Designing a minibinder against peroxiredoxin-like 2A from Mortierellaceae

Target sequence: MTDQHAQHYTAIKDVVLTDFLDKEPETTFKASDIWKDQPAIVVVIRRPGCPFCREEVRIIDDHRELIEKEMGFRIVVVLHEKLGAATFKHDYWNGGETYFDKSKGFYKALGGGKLSWASIDQLIRPSLWFNTLRNLRSGVRGNLLVGEGRIFGGLYIVRKGDEGVAYKFEETVLGNLAPISKILEVCSQVSGVNLKDAEVQRAKRQEAQVQERADAAAKAGQTECDGDVCALPPSKL

Starting binder: DEEERERIRRMLRRLGRRARRALRRVRRRRRRGADEEDEPLIEPDLLFAAYVLQVFDFFGALYFPELQEEYDELVDALQ

Backbone model:
């Protein structure tokens, strides 16, 4: 284990997170509880209203079954403000785990012990302009009413238990996202699950789910008879 | 200071209007019949509008959340 690897893990393992959405009373827990029994992805978003952050979790959600069920990962979102968190969780993260980092511990860890602040020079970077065009094509909208957006976020992939950080992505340009191909590659390496095999198992699960819905629909559409007269479904024939 | 804030807000609104005018120019050029293949073009007016959208996201989220409607209009016009 390298000193850099241990240093990255020490920076995040004891961050205290708050579970407050859809829960009364709210509770706190240590970040290491997330990956105690399974590896985890921690998505550290800039703000709930950020169109790039919303886009990021939509991309990850598109691969959620593969990451969670086939490769055995837990995926959590961390935010540093509560305002707009419910909308983010439910409308963009599809109800996934979303926790509040009151101390900004994950944000400080990404910044080497201090918060990493975006400056106005971000606006002249060509990559930000292309990130904006990418985001517009995604159809994901922002909300200016929600949150401080200058503190850079990032992403961690953390091994099970105390084995450490497998991947750290630091946002240094607004709208740069951890590449989904890299996330999947690291998850495959950490889990030991071949990515191609995982895709096959996901496809089999989707096929089974389609069959279950078809069976349920057929059962719900069964004809009801009263004596010699049957009431046919209206859709028929 | 409130006076400084108001001055910046007016500047941002002017930028938004300029971006919308730029987008109207793009639409007129495309409608006017240069149906130049169905390929996306790197259009200076589109890049300017995308830049203004990022200025709104950067300053609007920090200082001027009341510009939400103008932000939404620009997003809609760019899509």
């Amino acid at each position: 284990m390298t000193d850099q690897h241990a240093q990255h893990y020490t920076a995040i393992k004891d961050v205290v997170l708050t579970d407050f959405l859809d829960k009364e009373p709210e509770t706190t827990f240590k970040a290491s509880d997330i990956w105690k029994d399974q590896p985890a992805i921690v998505v550290v978003i800039r703000r709930p209203g950020c169109p790039f952050c919303r886009e990021e979790v939509r991309i990850i959600d598109d691969h959620r079954e593969l990451i969670e069920k086939e490769m055995g990962f837990r995926i959590v979102v961390v935010l540093h403000e509560k305002l707009g968190a419910a909308t983010f969780k439910h409308d963009y993260w599809n109800g996934g785990e979303t926790y509040f980092d009151k101390s900004k511990g994950f944000y400080k860890a990404l910044g080497g012990g201090k918060l990493s602040w975006a400056s106005i020079d971000q606006l002249i970077r060509p990559s930000l302009w292309f990130n904006t065009l990418r985001n517009l094509r995604s159809g994901v909208r922002g909300n200016l009413l929600v949150g401080e957006g200058r503190i850079f976020g990032g992403l961690y992939i953390v091994r099970k238990g105390d084995e450490g950080v497998a991947y750290k992505f630091e946002e240094t340009v607004l709208g740069n996202l951890a590449p989904i191909s890299k996330i999947l590659e690291v998850c495959s390496q950490v889990s030991g699950v071949n990515l191609k095999d995982a895709e096959v198992q996901r496809a089999k699960r989707q096929e089974a789910q389609v069959q279950e819905r078809a069976d349920a629909a057929a059962k719900a559409g069964q004809t009801e008879c009263d004596g010699d007269v049957c009431a046919l479904p209206p859709s028929k024939l | 200071d409130e006076e400084e804030r108001e001055r910046i807000r007016r500047m941002l609104r002017r930028l938004g209007r300029r971006a919308r005018r730029a987008l109207r120019r793009v639409r007129r050029r495309r409608r006017r019949g240069a149906d130049e293949e169905d390929e996306p073009l790197i259009e200076p007016d589109l890049l300017f509008a995308a830049y203004v959208l990022q200025v709104f996201d950067f300053f609007g989220a920090l200082y001027f959340p009341e510009l939400q409607e103008e932000y939404d209009e620009l997003v809609d016009a760019l899509q």

All structures and binding effects here are computed, not measured.

1. Bottom line on mutating the binder's phenylalanine 59 to leucine and phenylalanine 64 to tyrosine: poorer predicted binding than the starting design, our first reference. Phe59, in helix 2, rests against target Ile120, while loop residue Phe64 only grazes target Leu144. The mutant has no reliable bound model. Leucine may cover Ile120 less well, but the two mutations cannot be separated.

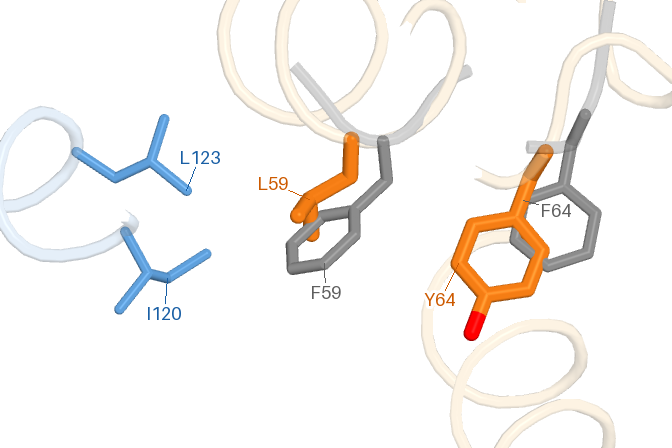
Phenylalanine 59 to leucine and phenylalanine 64 to tyrosine (old side chains gray, new orange), with target Ile120 and Leu123 in blue. Throughout, dashed lines are the polar contacts of just the one model drawn; the description keeps to bonds found in a majority of the models.

2. Glutamine 54 to lysine plus glutamine 79 to leucine vs. the reference: weaker, by prediction. Gln54, in helix 2, sits among target Phe52, Leu128 and Thr132 and hydrogen-bonds to the threonine. The terminal Gln79 bonds to the backbone of target Leu136. The new contacts are uncertain, but lysine would bring charge into a largely nonpolar patch, and leucine's side chain cannot hydrogen-bond.

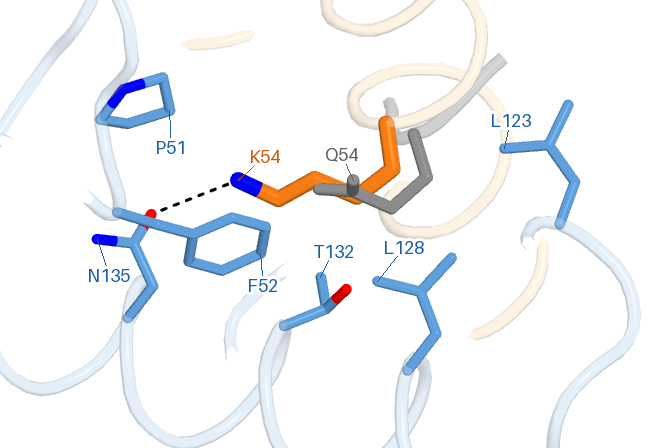
Glutamine 54 to lysine, with target Phe52, Leu128 and Thr132.

3. Changing glutamine 68 to methionine and tyrosine 71 to phenylalanine is expected to make a looser binder than the reference. Both original residues lie in helix 3 against target Leu144, with Gln68 hydrogen-bonding to its backbone. No dependable complex emerges. Both mutations remove polar groups, which may matter beside this target loop.

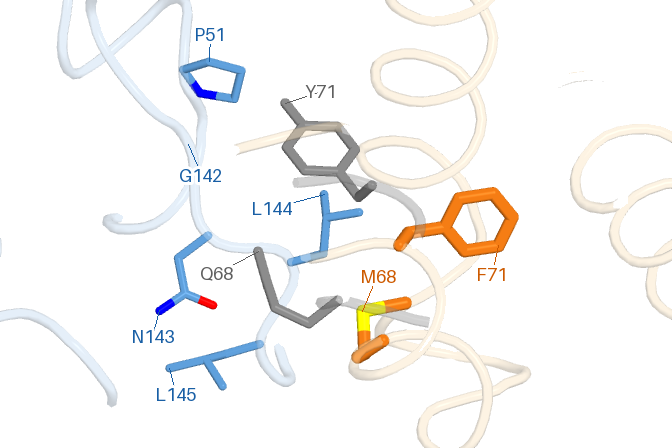
Glutamine 68 to methionine and tyrosine 71 to phenylalanine, with target Gly142, Leu144 and Leu145.

4. Here we examine tyrosine 51 to alanine, phenylalanine 58 to tyrosine and glutamate 69 to aspartate. Predicted binding is enhanced, and this design becomes the reference. In helix 2, Tyr58 keeps the ring's packing against target Ser119, Ile120, Leu123 and Arg150, loses Leu174, and adds hydrogen bonds to the target backbone at Ala118 and Ile120. Ala51 keeps target Trp129 but gives up Leu123, and position 69 makes no lasting contact. The new bonds plausibly explain the gain, though Tyr58 is not tested alone.

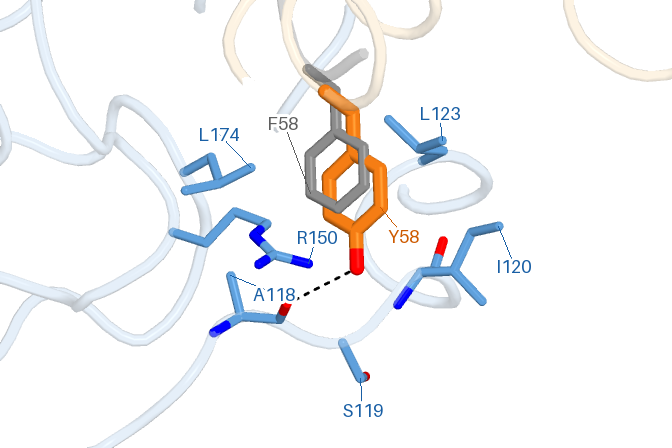
Phenylalanine 58 to tyrosine, with target Ala118, Ser119, Ile120 and Arg150.

5. Next come alanine 61 to proline and leucine 62 to glutamate: modelled binding worsens. In the reference's loop after helix 2, Ala61 brushes target Leu144 and Gly147, and Leu62 leans on target Glu148 and Arg150. The mutant cannot be placed reliably, so the contacts leave the cause open.

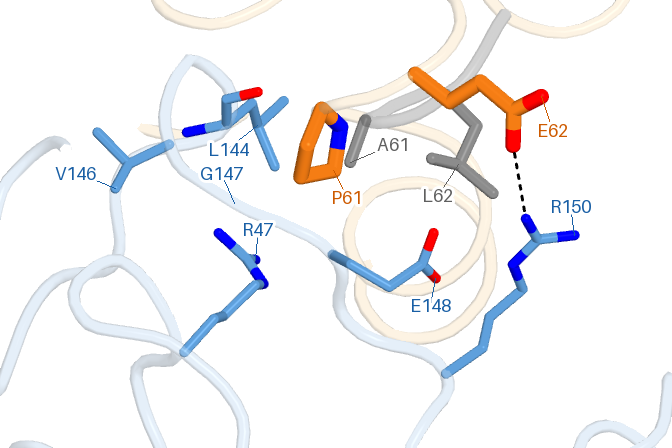
Alanine 61 to proline and leucine 62 to glutamate, with target Leu144, Glu148 and Arg150.

6. Bottom line on tyrosine 58 to glutamate, alanine 61 to proline and aspartate 72 to glutamate: poorer computed binding. Ala61 and helix 3's Asp72 hardly reach the target in the reference, whereas Tyr58 both packs and hydrogen-bonds. Losing its ring is the natural suspect, although there is no trustworthy mutant complex to check.

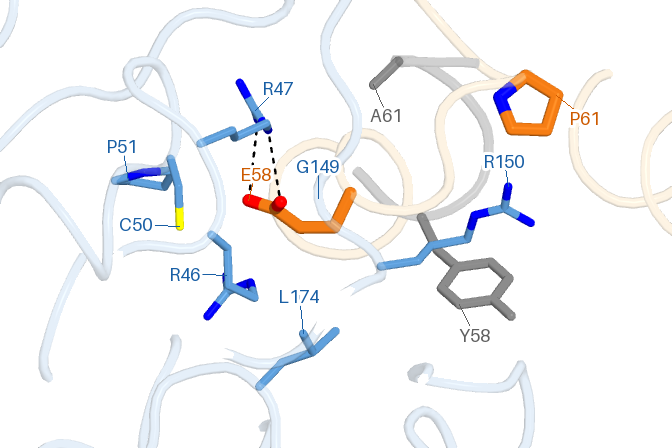
Tyrosine 58 to glutamate and alanine 61 to proline, with target Arg47 and Arg150.

7. Phenylalanine 59 to glutamine, glycine 60 to tyrosine and glutamine 79 to alanine vs. the reference: much weaker in the prediction, with no settled binding mode. Glutamine would be a more polar partner for target Ile120. Tyrosine may also crowd the turn after helix 2, where Gly60 just reaches target Leu144. Gln79 has only glancing contacts to lose in this reference.

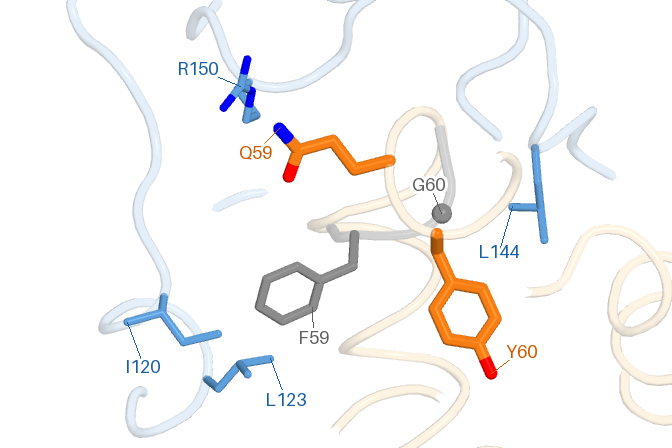
Phenylalanine 59 to glutamine and glycine 60 to tyrosine, with target Ile120 and Leu144.

8. Leucine 62 to glycine, tyrosine 71 to threonine and aspartate 72 to glutamate are predicted to make a far looser binder. The bound arrangement is unresolved. Threonine is probably too short to replace Tyr71's ring against target Leu144, while glycine removes the side chain facing target Glu148 and Arg150 and may slacken the binder's loop.

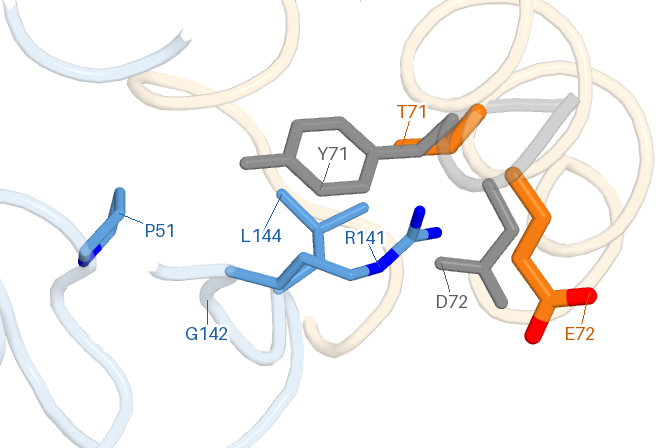
Tyrosine 71 to threonine and aspartate 72 to glutamate, overlaid on the reference's pose, with target Arg141 and Leu144.

9. Now take glycine 60 to alanine, leucine 78 to lysine and glutamine 79 to arginine. Modelled binding is greatly diminished, and no convincing complex forms. Leu78, at the end of helix 3, makes a hydrophobic contact with target Leu136 that lysine would probably suit less. Added positive charge near target Arg141 could also hurt, as could losing the flexible Gly60.

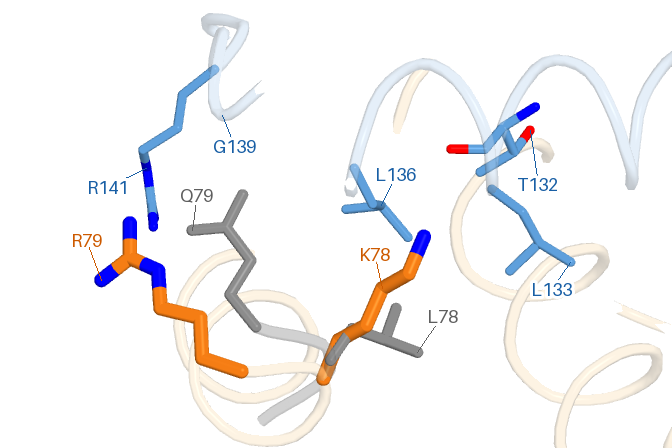
Leucine 78 to lysine and glutamine 79 to arginine, overlaid on the reference's pose, with target Leu136 and Arg141.

10. With proline 40 to glutamate, leucine 62 to glutamate and leucine 67 to alanine, predicted binding improves, giving a new reference. Glu40, in helix 2, comes just within reach of target Arg137, a possible charge attraction. Ala67 skims target Leu144 as leucine did. Glu62 drops the packing against target Glu148 and Arg150, and binder Pro65 loses target Leu145, so the contacts hardly explain the gain. Glu62, also present in design 5, is evidently acceptable in this setting.

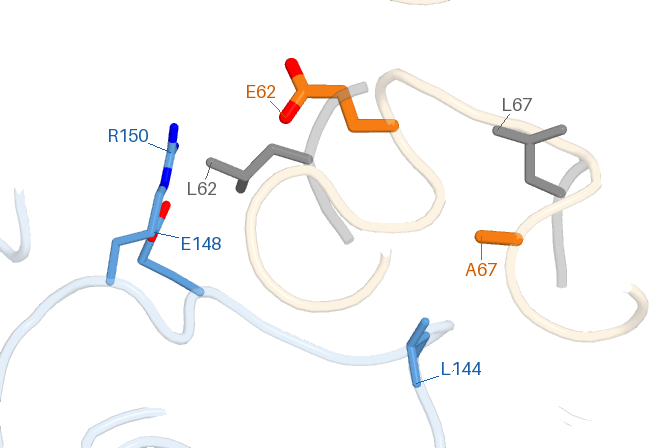
Leucine 62 to glutamate and leucine 67 to alanine, with target Leu144, Glu148 and Arg150.

11. Bottom line on arginine 17 to glutamate, valine 55 to isoleucine and alanine 61 to proline: improved binding in the model, and all three carry forward. Pro61 settles against target Leu144 and Leu145, which alanine only brushed, and binder Ala50 picks up target Trp129. Ile55 grazes target Leu123 as valine did, and position 17, in helix 1, stays off the interface. Proline's nonpolar ring may suit the leucine pair, but designs 5 and 6 suggest that any benefit depends on the surrounding sequence.

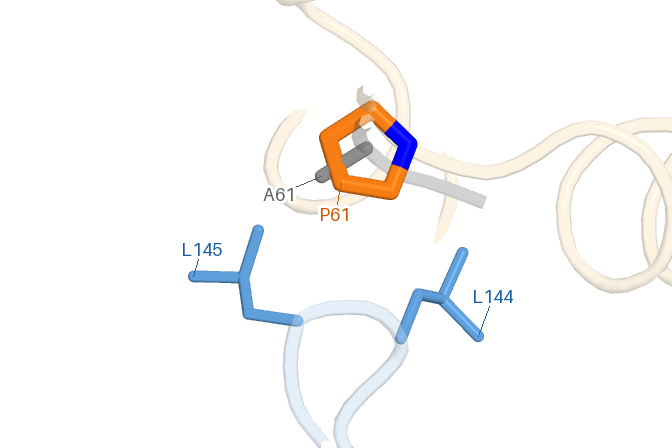
Alanine 61 to proline, with target Leu144 and Leu145.

12. Leucine 46 to valine, tyrosine 58 to glutamine and tyrosine 71 to serine vs. the reference: far weaker, as computed, with no credible placement. Leu46 only skims target Leu133, but both tyrosines combine packing with backbone hydrogen bonds, Tyr71 now bonding to target Gly142. Glutamine and serine can hydrogen-bond too, yet probably lack the necessary reach and flat surface.

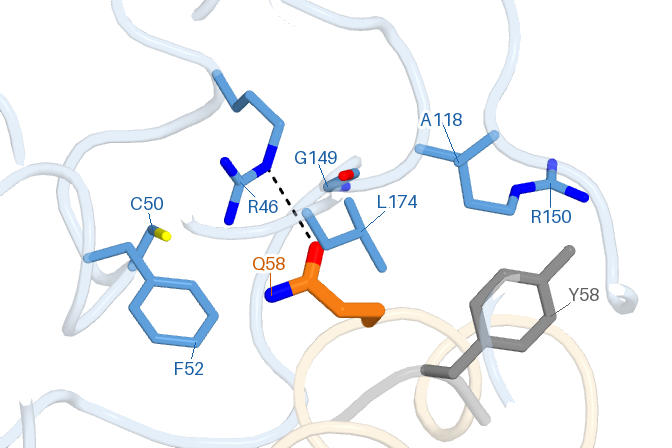
Tyrosine 58 to glutamine, with target Phe52, Ala118 and Arg150.

13. Glycine 16 to alanine with glutamate 70 to phenylalanine is expected to make a tighter binder, which becomes the reference. Neither position holds a target contact before or after. Elsewhere, binder Leu47 gains target Leu133 and binder Leu74 gains target Leu136, while binder Ile42, Ala50 and Leu53 lose some packing. The effect looks indirect, perhaps through alanine steadying helix 1 or a shift in helix 3.

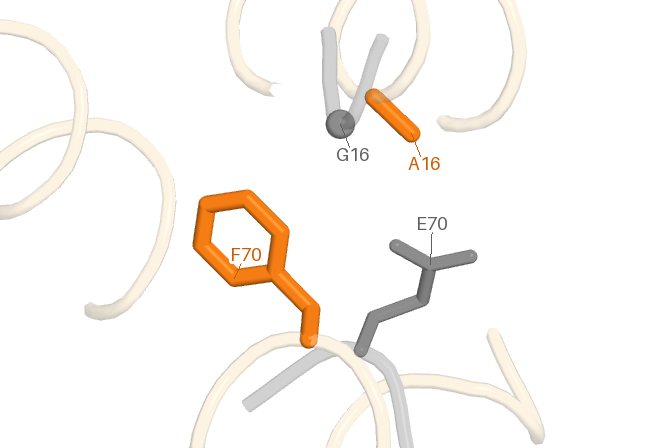
Glycine 16 to alanine and glutamate 70 to phenylalanine, with no target residue near enough to draw.

14. Here the mutations are alanine 51 to phenylalanine, tyrosine 58 to phenylalanine and proline 61 to alanine. Predicted binding is sharply diminished. Phe51 adds target Leu123 while binder Ile55 loses it, and Ala61 still meets target Leu145. Phe58 keeps the ring's packing but cannot bond to the backbone of target Ala118 and Ile120. A new salt bridge from binder Asp76 to target Arg141 does not compensate. Together with design 4, this points to Tyr58's hydroxyl, although position 51 changes both times.

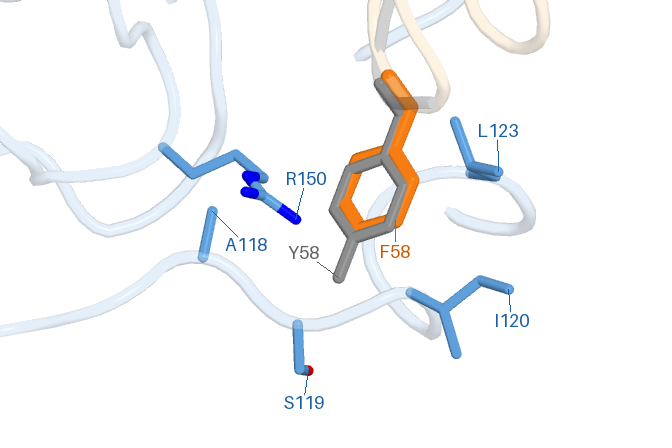
Tyrosine 58 to phenylalanine, with target Ala118, Ile120 and Leu123.

15. For glutamate 43 to aspartate, leucine 46 to arginine and glutamine 54 to methionine, all in helix 2, computed binding worsens greatly. The shorter Asp43 loses the salt bridge to target Arg137. Met54 packs where glutamine did but lacks the hydrogen bond to target Thr132, and Arg46 remains marginal against target Leu133. Packing elsewhere shows both gains and losses, so the missing polar links seem the likeliest cause.

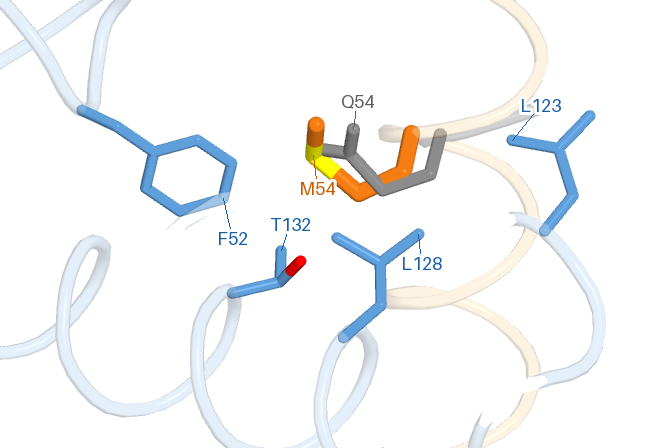
Glutamine 54 to methionine, with target Phe52, Leu128 and Thr132.

The best overall is design 13, predicted to bind far better than the start. It combines the mutations of designs 4, 10, 11 and 13.

Final binder: DEEERERIRRMLRRLAERARRALRRVRRRRRRGADEEDEELIEPDLLFAAAVLQIFDYFGPEYFPEAQDFYDELVDALQ

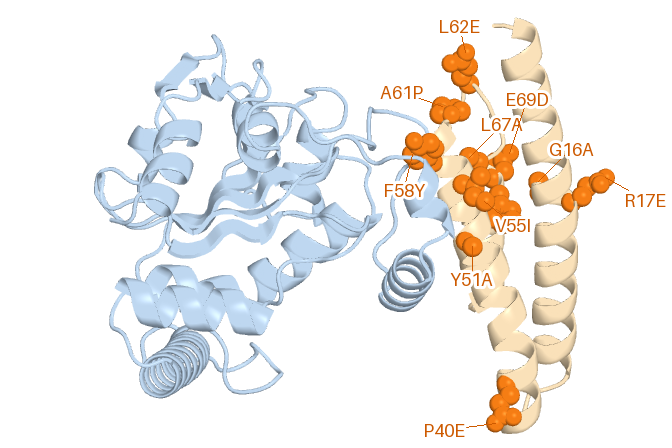
The final complex, with the target pale blue, the binder pale orange and side chains changed from the start as orange spheres.

The predictions favor hydrophobic packing secured by well-placed polar groups. On the binder, that means tyrosine at 58 and 71, each offering a ring and a hydrogen bond to the target's backbone, and glutamine at 54 and 68, bonding to target Thr132 and the Leu144 backbone respectively.

Around these, the models favor nonpolar side chains. Binder Leu47, Ala50 and Ala51 cover the target helix bearing Trp129 and Leu133. Phe59 meets target Ile120, Pro61 meets target Leu145, and binder Leu74 and Leu78 share target Leu136. Acidic binder residues Glu43, Asp57 and Asp72 pair with target Arg137, Arg47 and Arg141 respectively.

The predictions argue against replacing either tyrosine, putting lysine or methionine at 54, shortening Glu43, enlarging Gly60, or making 59 or 78 polar. Positions 61 and 62 depend on context. Since every design changes several residues, each single-position preference remains an inference.